# Nanobody design against the molybdopterin synthase catalytic subunit

The target is the catalytic subunit of bacterial molybdopterin synthase.

Target sequence: MIELTEKPIEVEKVLQSVFTKKAGGVVHFVGTVREEDGIEGLDYECHTPMAEKVIRNIIQLASKKWPLQKVSVAHRYGWIPLGEAAVIVAVSSAHRKEAFEACSYLIDRIKEEVPIWKSNRERVSAKSDLFRLAGRSER

Starting nanobody, numbered sequentially along the chain: EVKLVESGGGLVQPGGSLRLSCAASGSISSLNYIGWYRQTPGKQRDLVADITKGGIEGYGDSVKGRFTISRDNTKNTVYLQMNSLKPEDTAVYYCYGSRYMEVPYWGQGTQVTVSS

Backbone model:
């Protein structure tokens, strides 16, 4: 239902977690890291207790606004390579309209309140980007 | 661009109270998340309290029940009311704020000293 992790998000597992026999609409959103600087990824810190509390509250508010079946949120922190998923929101409801509306609400509220931020250790790479990080840091 | 400036630190006896202020020179409403960290020399910064744009509050275990965070968007200020202060609360207190998955803004810090 709610997962905060430094590991790669298992996207298929999150999607399967919201399937029910009563749900005819399933919607998901996947947010990926897409920074364009020739770096291989970005490092993020998370205040995990507050992040879980915020996400739980947002899910509760969405469930009061729409007749939802299941909601799952997974958010990654730590090192996230470019192109990998940082967040997934999955929602199921009887019909597609409610699932679309709730999914949009959930990601908008996550962006407004979830305490995840870039660490001071930007542009870290295991190999080639040690030179690139040094070049950027020389500024 | 937001600048955060702390004030209200000082010397206080055990059991006393202080109110810290964090004033923002930009729009505080652009930050989804604001809080207080504290640090003693040679140690990591510890979370003290934080508050979301939506008003959800959080507290570190060592300060629950003694500290209260609040937000006044009209004054572009976040407050930390510190009651029942203990010597262990002695630290530099930093205000911080962030937008979702961006580099945070940090204040310069204000010293709080709890000593008889």
């Amino acid at each position: 239902m709610i997962e905060l992790t430094e590991k790669p998000i298992e996207v298929e597992k999150v999607l399967q977690s919201v399937f029910t026999k009563k749900a005819g609409g399933v919607v998901h959103f996947v947010g990926t890291v897409r920074e364009e600087d020739g770096i291989e990824g970005l490092d993020y810190e998370c205040h995990t207790p507050m992040a879980e509390k915020v996400i739980r509250n947002i899910i509760q508010l969405a469930s009061k606004k729409w007749p939802l079946q299941k909601v799952s949120v997974a958010h990654r922190y730590g090192w996230i390579p470019l192109g990998e998923a940082a967040v997934i929101v999955a929602v199921s409801s009887a019909h597609r309209k409610e699932a679309f509306e709730a999914c949009s609400y959930l990601i908008d509220r996550i962006k407004e309140e979830v305490p995840i931020w870039k660490s001071n250790r930007e542009r870290v790479s295991a190999k080639s980007d040690l030179f690139r990080l040094a070049g950027r840091s020389e500024r | 661009e937001v600048k955060l400036v702390e004030s209200g630190g000082g010397l206080v006896q055990p059991g006393g109270s202080l109110r810290l202020s964090c004033a923002a020179s930009g729009s505080i409403s652009s930050l989804n998340y604001i809080g207080w960290y504290r640090q003693t020399p040679g140690k990591q910064r510890d979370l003290v309290a934080d508050i979301t744009k939506g008003g959800i509050e959080g507290y570190g275990d060592s300060v629950k029940g003694r500290f209260t965070i609040s937000r006044d968007n009209t004054k572009n200020t976040v407050y930390l009311q510190m009651n029942s202060l203990k010597p262990e609360d002695t630290a530099v207190y930093y205000c911080y704020g962030s937008r979702y998955m961006e580099v945070p803004y940090w204040g310069q810090g204000t010293q709080v000293t709890v000593s008889s």

All structures and outcomes here are computed, and none has been confirmed by experiment.

## 1. G54S

The binder's Gly54, in CDR2, only grazes the target's Glu113. The predicted effect is positive, and this variant becomes the incumbent, the best design so far. Ser54 hydrogen-bonds to Glu113, so the gain probably comes from placing a small donor beside an acidic residue.

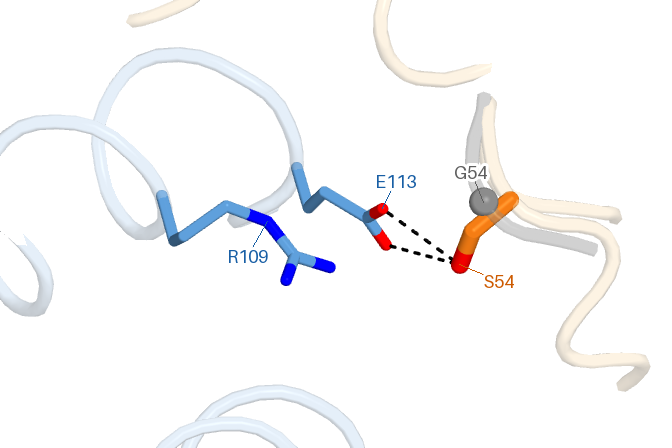
G54S near target Arg109 and Glu113, with the old residue gray, the new one orange and the target blue. The close-ups each come from a single predicted structure, whose polar contacts are dashed; only those that persist from model to model count as bonds in the text.

## 2. T52N/Y100D/P104K

Thr52 in CDR2 rests against the target's Met50 and Val54. In CDR3, Tyr100 hydrogen-bonds to target His75 and contacts Ile110, Lys111 and Val114, while Pro104 lies against Trp117.

The variant scores below the incumbent. The pose shifts, and although Lys104 forms a salt bridge with target Glu45, Asn52 and Asp100 hardly reach the target. Lost hydrophobic packing plausibly outweighs the new charge pair.

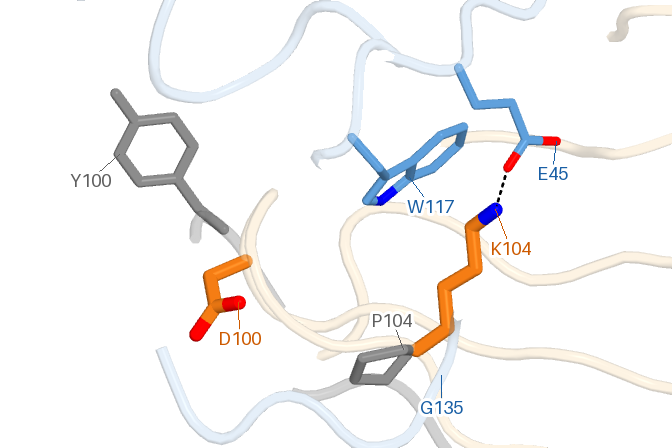
Y100D/P104K near target Glu45 and Trp117, with the old binder overlaid on the new pose.

## 3. I56W

Ile56 in CDR2 sits against the target's helical residues Met50, Lys53, Val54 and Asn57. With tryptophan, the nanobody is predicted to bind more weakly. Trp56 keeps only Lys53, and the backbone hydrogen bond from the binder's Glu57 to that lysine disappears. The indole seems too bulky to settle against the helix.

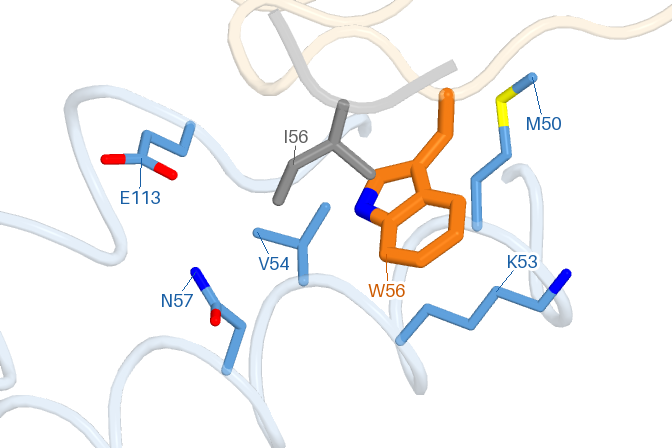
I56W beside target Met50, Lys53, Val54 and Asn57.

## 4. N32W/I56Y/S98Y

Asn32 in CDR1 touches the target's Glu112 and Glu113 and hydrogen-bonds to the Val114 backbone. Ile56 covers the helix, and Ser98 in CDR3 contacts target Trp117.

The result is a large predicted loss. No reliable pose emerges, so there are no contacts to read. Crowding by the added rings is a reasonable guess, but no single substitution can be blamed.

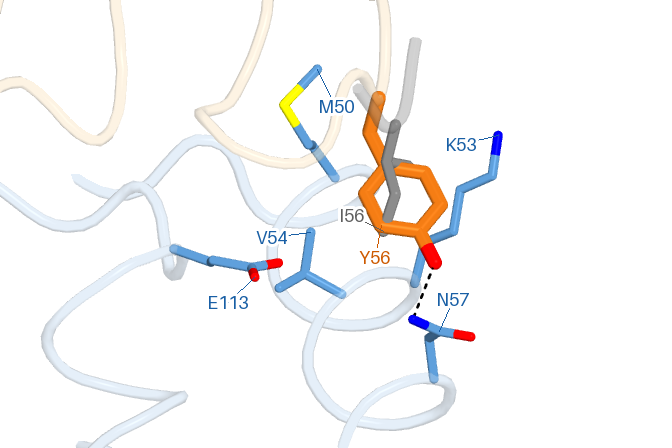
I56Y with target Met50, Lys53, Val54 and Asn57.

## 5. Y33F

Tyr33 in CDR1 hydrogen-bonds to the target's His47 and also touches Met50, Pro115 and Trp117. This variant scores above the incumbent and replaces it.

Phe33 keeps Pro115 and Trp117, and the binder's Asn32 gains a hydrogen bond to the target's Lys111 backbone. The ring appears to matter more than the hydroxyl, though the contacts do not fully explain the gain.

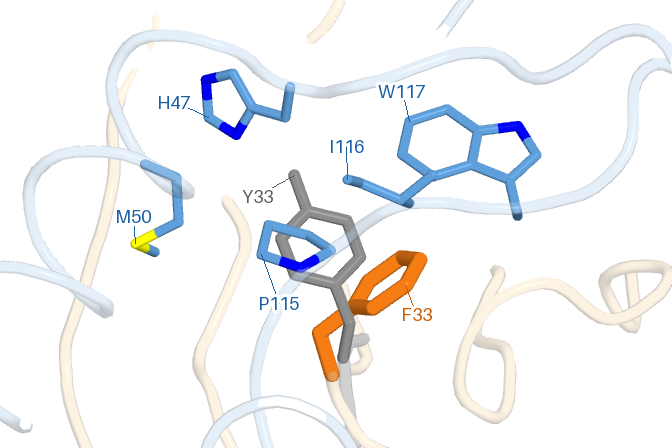
Y33F among target His47, Met50, Pro115 and Trp117.

## 6. S98N

In the incumbent, Ser98 just brushes the target's Trp117. The predicted effect is negative, even though Asn98 makes fuller contact with that tryptophan. The contacts offer no explanation, but partly burying an amide without a hydrogen-bond partner could be costly.

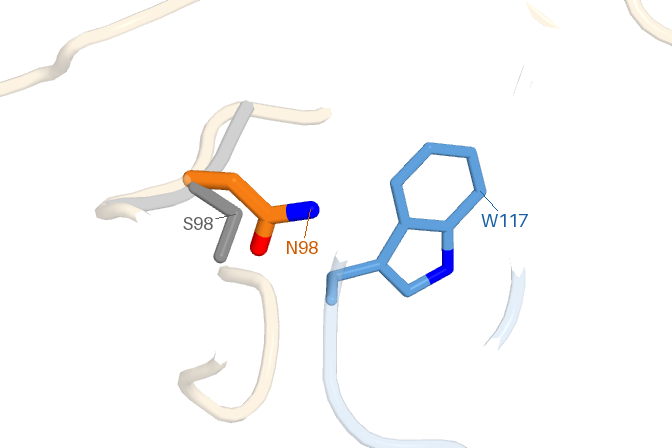
S98N next to target Trp117.

## 7. K53R/E57T/G58Y

These substitutions are all in CDR2. The binder's Lys53 skims target Glu112 and Glu113, Glu57 makes a backbone hydrogen bond to the target's own Lys53, and Gly58 scarcely meets Met50.

The combination is predicted to bind more tightly and is carried forward. Arg53 lies against Glu112 and hydrogen-bonds to its backbone, Thr57 preserves the existing backbone bond, and Tyr58 covers target His47, Pro49 and Met50. Filling the space beside a glycine with a ring probably helps, but the credit cannot be divided.

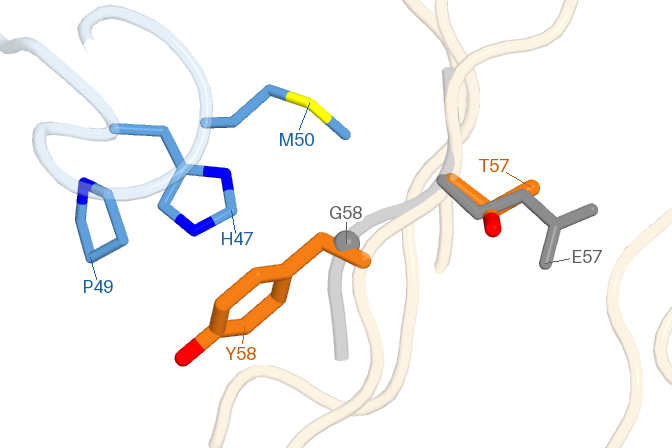
G58Y/E57T near target His47, Pro49 and Met50.

## 8. T52Q

Thr52 now contacts the target's Met50 and hydrogen-bonds to Glu113. Glutamine scores far below the incumbent.

Gln52 reaches target Pro115 and the Glu113 backbone, but its neighbors pay for it. The binder's Ser54 loses its hydrogen bonds to Glu113, and Thr57 loses its bond to target Lys53. The longer side chain likely pries CDR2 out of position.

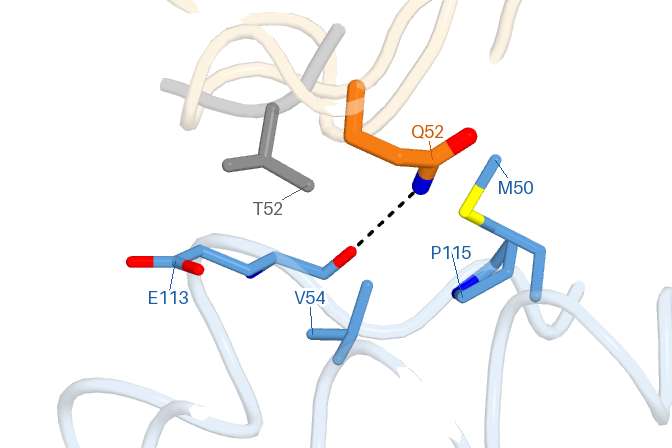
T52Q among target Met50, Val54, Glu113 and Pro115.

## 9. T52V/S98G/M101L

Thr52 sits between target Met50 and Glu113, and Ser98 lightly touches Trp117. Met101 in CDR3 contacts the target's Tyr44, His75, Ala86 and Ile116, pairing backbone to backbone with Ile116.

The prediction is essentially unchanged, so the incumbent stays. Val52 trades its predecessor's hydrogen bond for contact with target Val54, and Gly98 has no steady partner. Leu101 keeps Tyr44 and Ile116 but loses His75 and Ala86. Small gains and losses may be canceling.

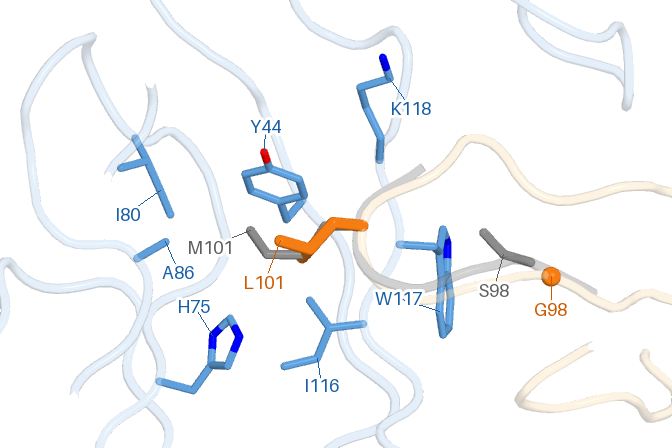
M101L/S98G near target Tyr44, His75, Ala86, Ile116 and Trp117.

## 10. V103I

Val103 in CDR3 leans on the target's Lys118. The predicted effect is neutral, and the substitution is not kept. Ile103 makes the same contact, so its extra carbon apparently finds little to do.

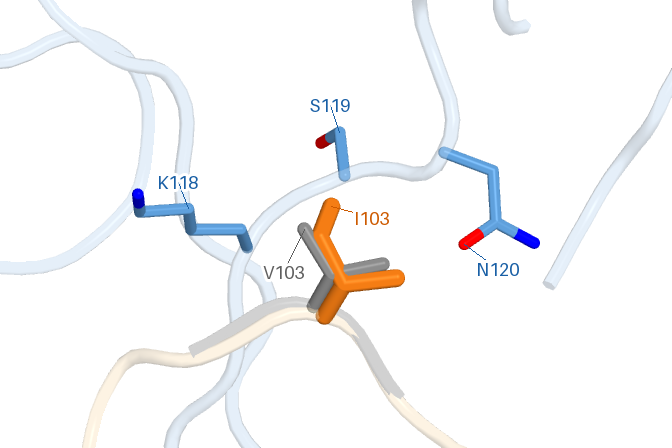
V103I beside target Lys118, Ser119 and Asn120.

## 11. N32Y

Asn32 hydrogen-bonds to the backbone of target Lys111 and Val114 while touching Glu112 and Glu113. Tyrosine brings a predicted loss.

Tyr32 lies against Lys111 and Glu112 without those bonds, and the binder's Arg53 loses its hold on Glu112. The ring may simply be too large for this corner, which would also fit the tryptophan in variant 4.

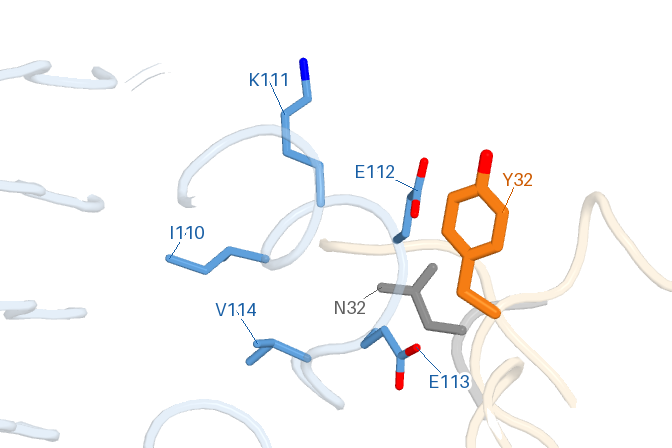
N32Y along target Ile110 through Val114.

## 12. R53S/Y100E/M101I

Arg53 engages the target's Glu112, Tyr100 contacts His75, Ile110 and Lys111, and Met101 reaches Tyr44, His75, Ala86 and Ile116.

The predicted effect is strongly negative, and the complex cannot be modeled with confidence. As in variant 2, an acid replaces the ring at position 100, which would suit its partly hydrophobic surroundings poorly. That remains a suspicion, since neither variant changes Tyr100 alone.

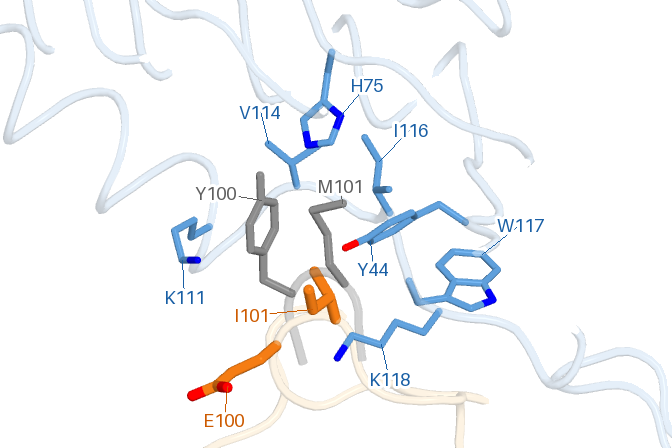
M101I/Y100E with target Tyr44, His75, Lys111, Val114 and Ile116.

## 13. T52I/I56V/E102I

Thr52 contacts target Met50 and Glu113, and Ile56 touches Lys53, Val54 and Asn57. Glu102 in CDR3 pairs with target Lys118 through their backbones.

This variant is predicted to bind much more weakly. Ile102 keeps the backbone pairing and Ile52 touches Met50 and Val54, but Val56 loses Val54 and Asn57. The binder's Arg53 and Ser54 also lose their hydrogen bonds to Glu112 and Glu113. The resemblance to T52Q suggests that position 52 has little spare room, although the other substitutions may contribute.

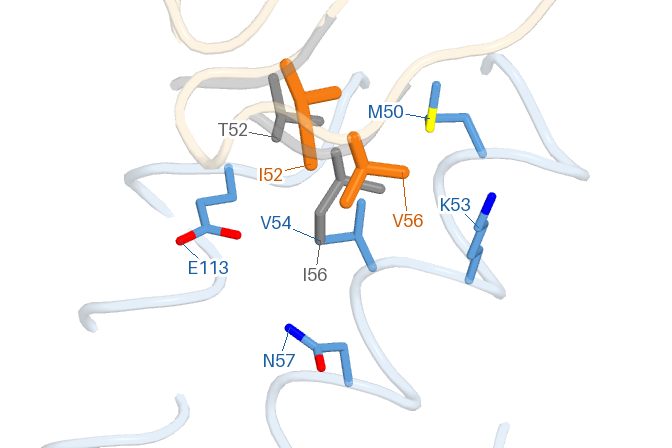
I56V/T52I near target Met50, Lys53, Val54, Asn57 and Glu113.

## 14. N32A/T52V/V103I

Asn32 bonds to the backbone of target Lys111 and Val114, Thr52 bonds to Glu113, and Val103 rests on Lys118. Together the substitutions give a predicted gain, making this the new incumbent.

Ala32 touches only Glu113, Val52 nestles among target Met50, Val54 and Glu113, and Ile103 extends to Arg121. The binder's Tyr100 also regains target Val114. Compact nonpolar packing seems to compensate for the lost hydrogen bonds. V103I was neutral alone and T52V appeared in a neutral combination, but that does not establish N32A as the cause.

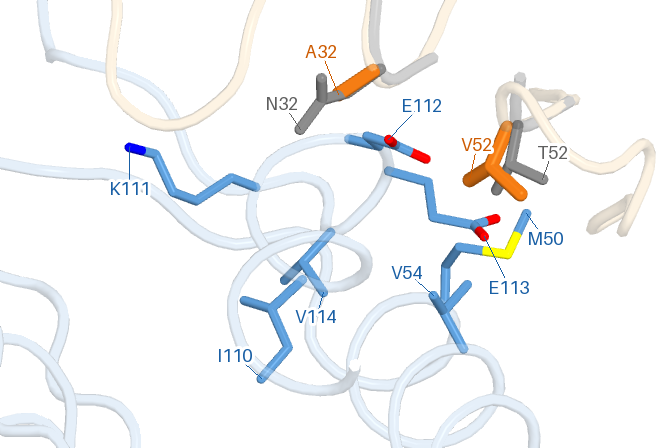
N32A/T52V near target Met50, Val54 and Ile110 through Val114.

## 15. R53S/S54G/I56T

Arg53 touches the target's Glu112, Ser54 hydrogen-bonds to Glu113, and Ile56 spans Met50, Lys53, Val54 and Asn57. The variant scores below the incumbent.

Ser53 finds a hydrogen bond to the Glu112 backbone, but Gly54 gives up the bonds to Glu113 and Thr56 no longer reaches Asn57. Undoing the favorable G54S substitution probably accounts for part of the loss.

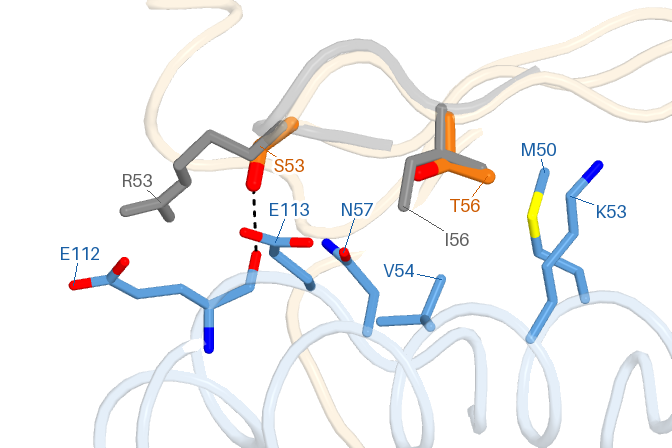
I56T/R53S near target Met50, Lys53, Val54, Asn57, Glu112 and Glu113.

## The best design

Variant 14 is the best overall and scores far above the starting nanobody, with a confidently predicted interface. It carries N32A/Y33F/T52V/K53R/G54S/E57T/G58Y/V103I.

Final sequence: EVKLVESGGGLVQPGGSLRLSCAASGSISSLAFIGWYRQTPGKQRDLVADIVRSGITYYGDSVKGRFTISRDNTKNTVYLQMNSLKPEDTAVYYCYGSRYMEIPYWGQGTQVTVSS

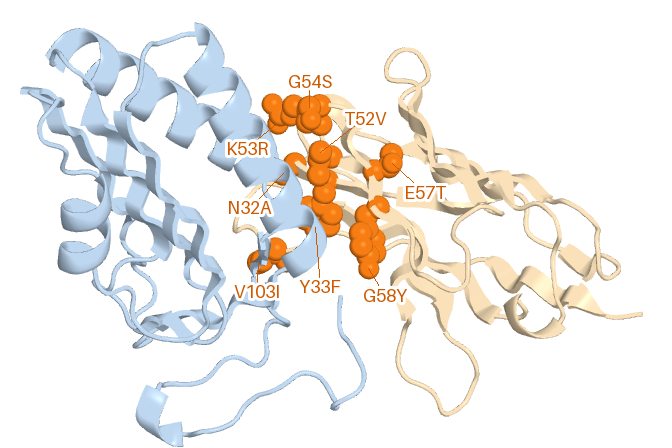
The final complex, with the target pale blue, the binder pale orange and the substituted side chains as orange spheres.

## What this target wants

Against the target's helix from Pro49 to Asn57, the predictions favor well-fitted hydrophobic side chains in CDR2: valine at binder position 52, isoleucine at 56 and tyrosine at 58. Beside target Glu112 and Glu113, they favor a serine donor at 54, with arginine at 53 and a small residue at 32. Phenylalanine at 33 suits target Pro115 and Trp117. The support is most direct for Ser54, Phe33 and Ile56, whose positions were changed individually.

In CDR3, every improved design retains Tyr100 and Met101 against the surface around target His75, along with backbone pairing from binder positions 101 and 102 to target Ile116 and Lys118. Position 103 accepts valine or isoleucine.

The predictions disfavor large rings at 32 and 56, side chains longer than valine or threonine at 52, asparagine at 98 and, less certainly, acids at 100. A new contact appears to be worth little here if it displaces the neighboring CDR2 hydrogen bonds.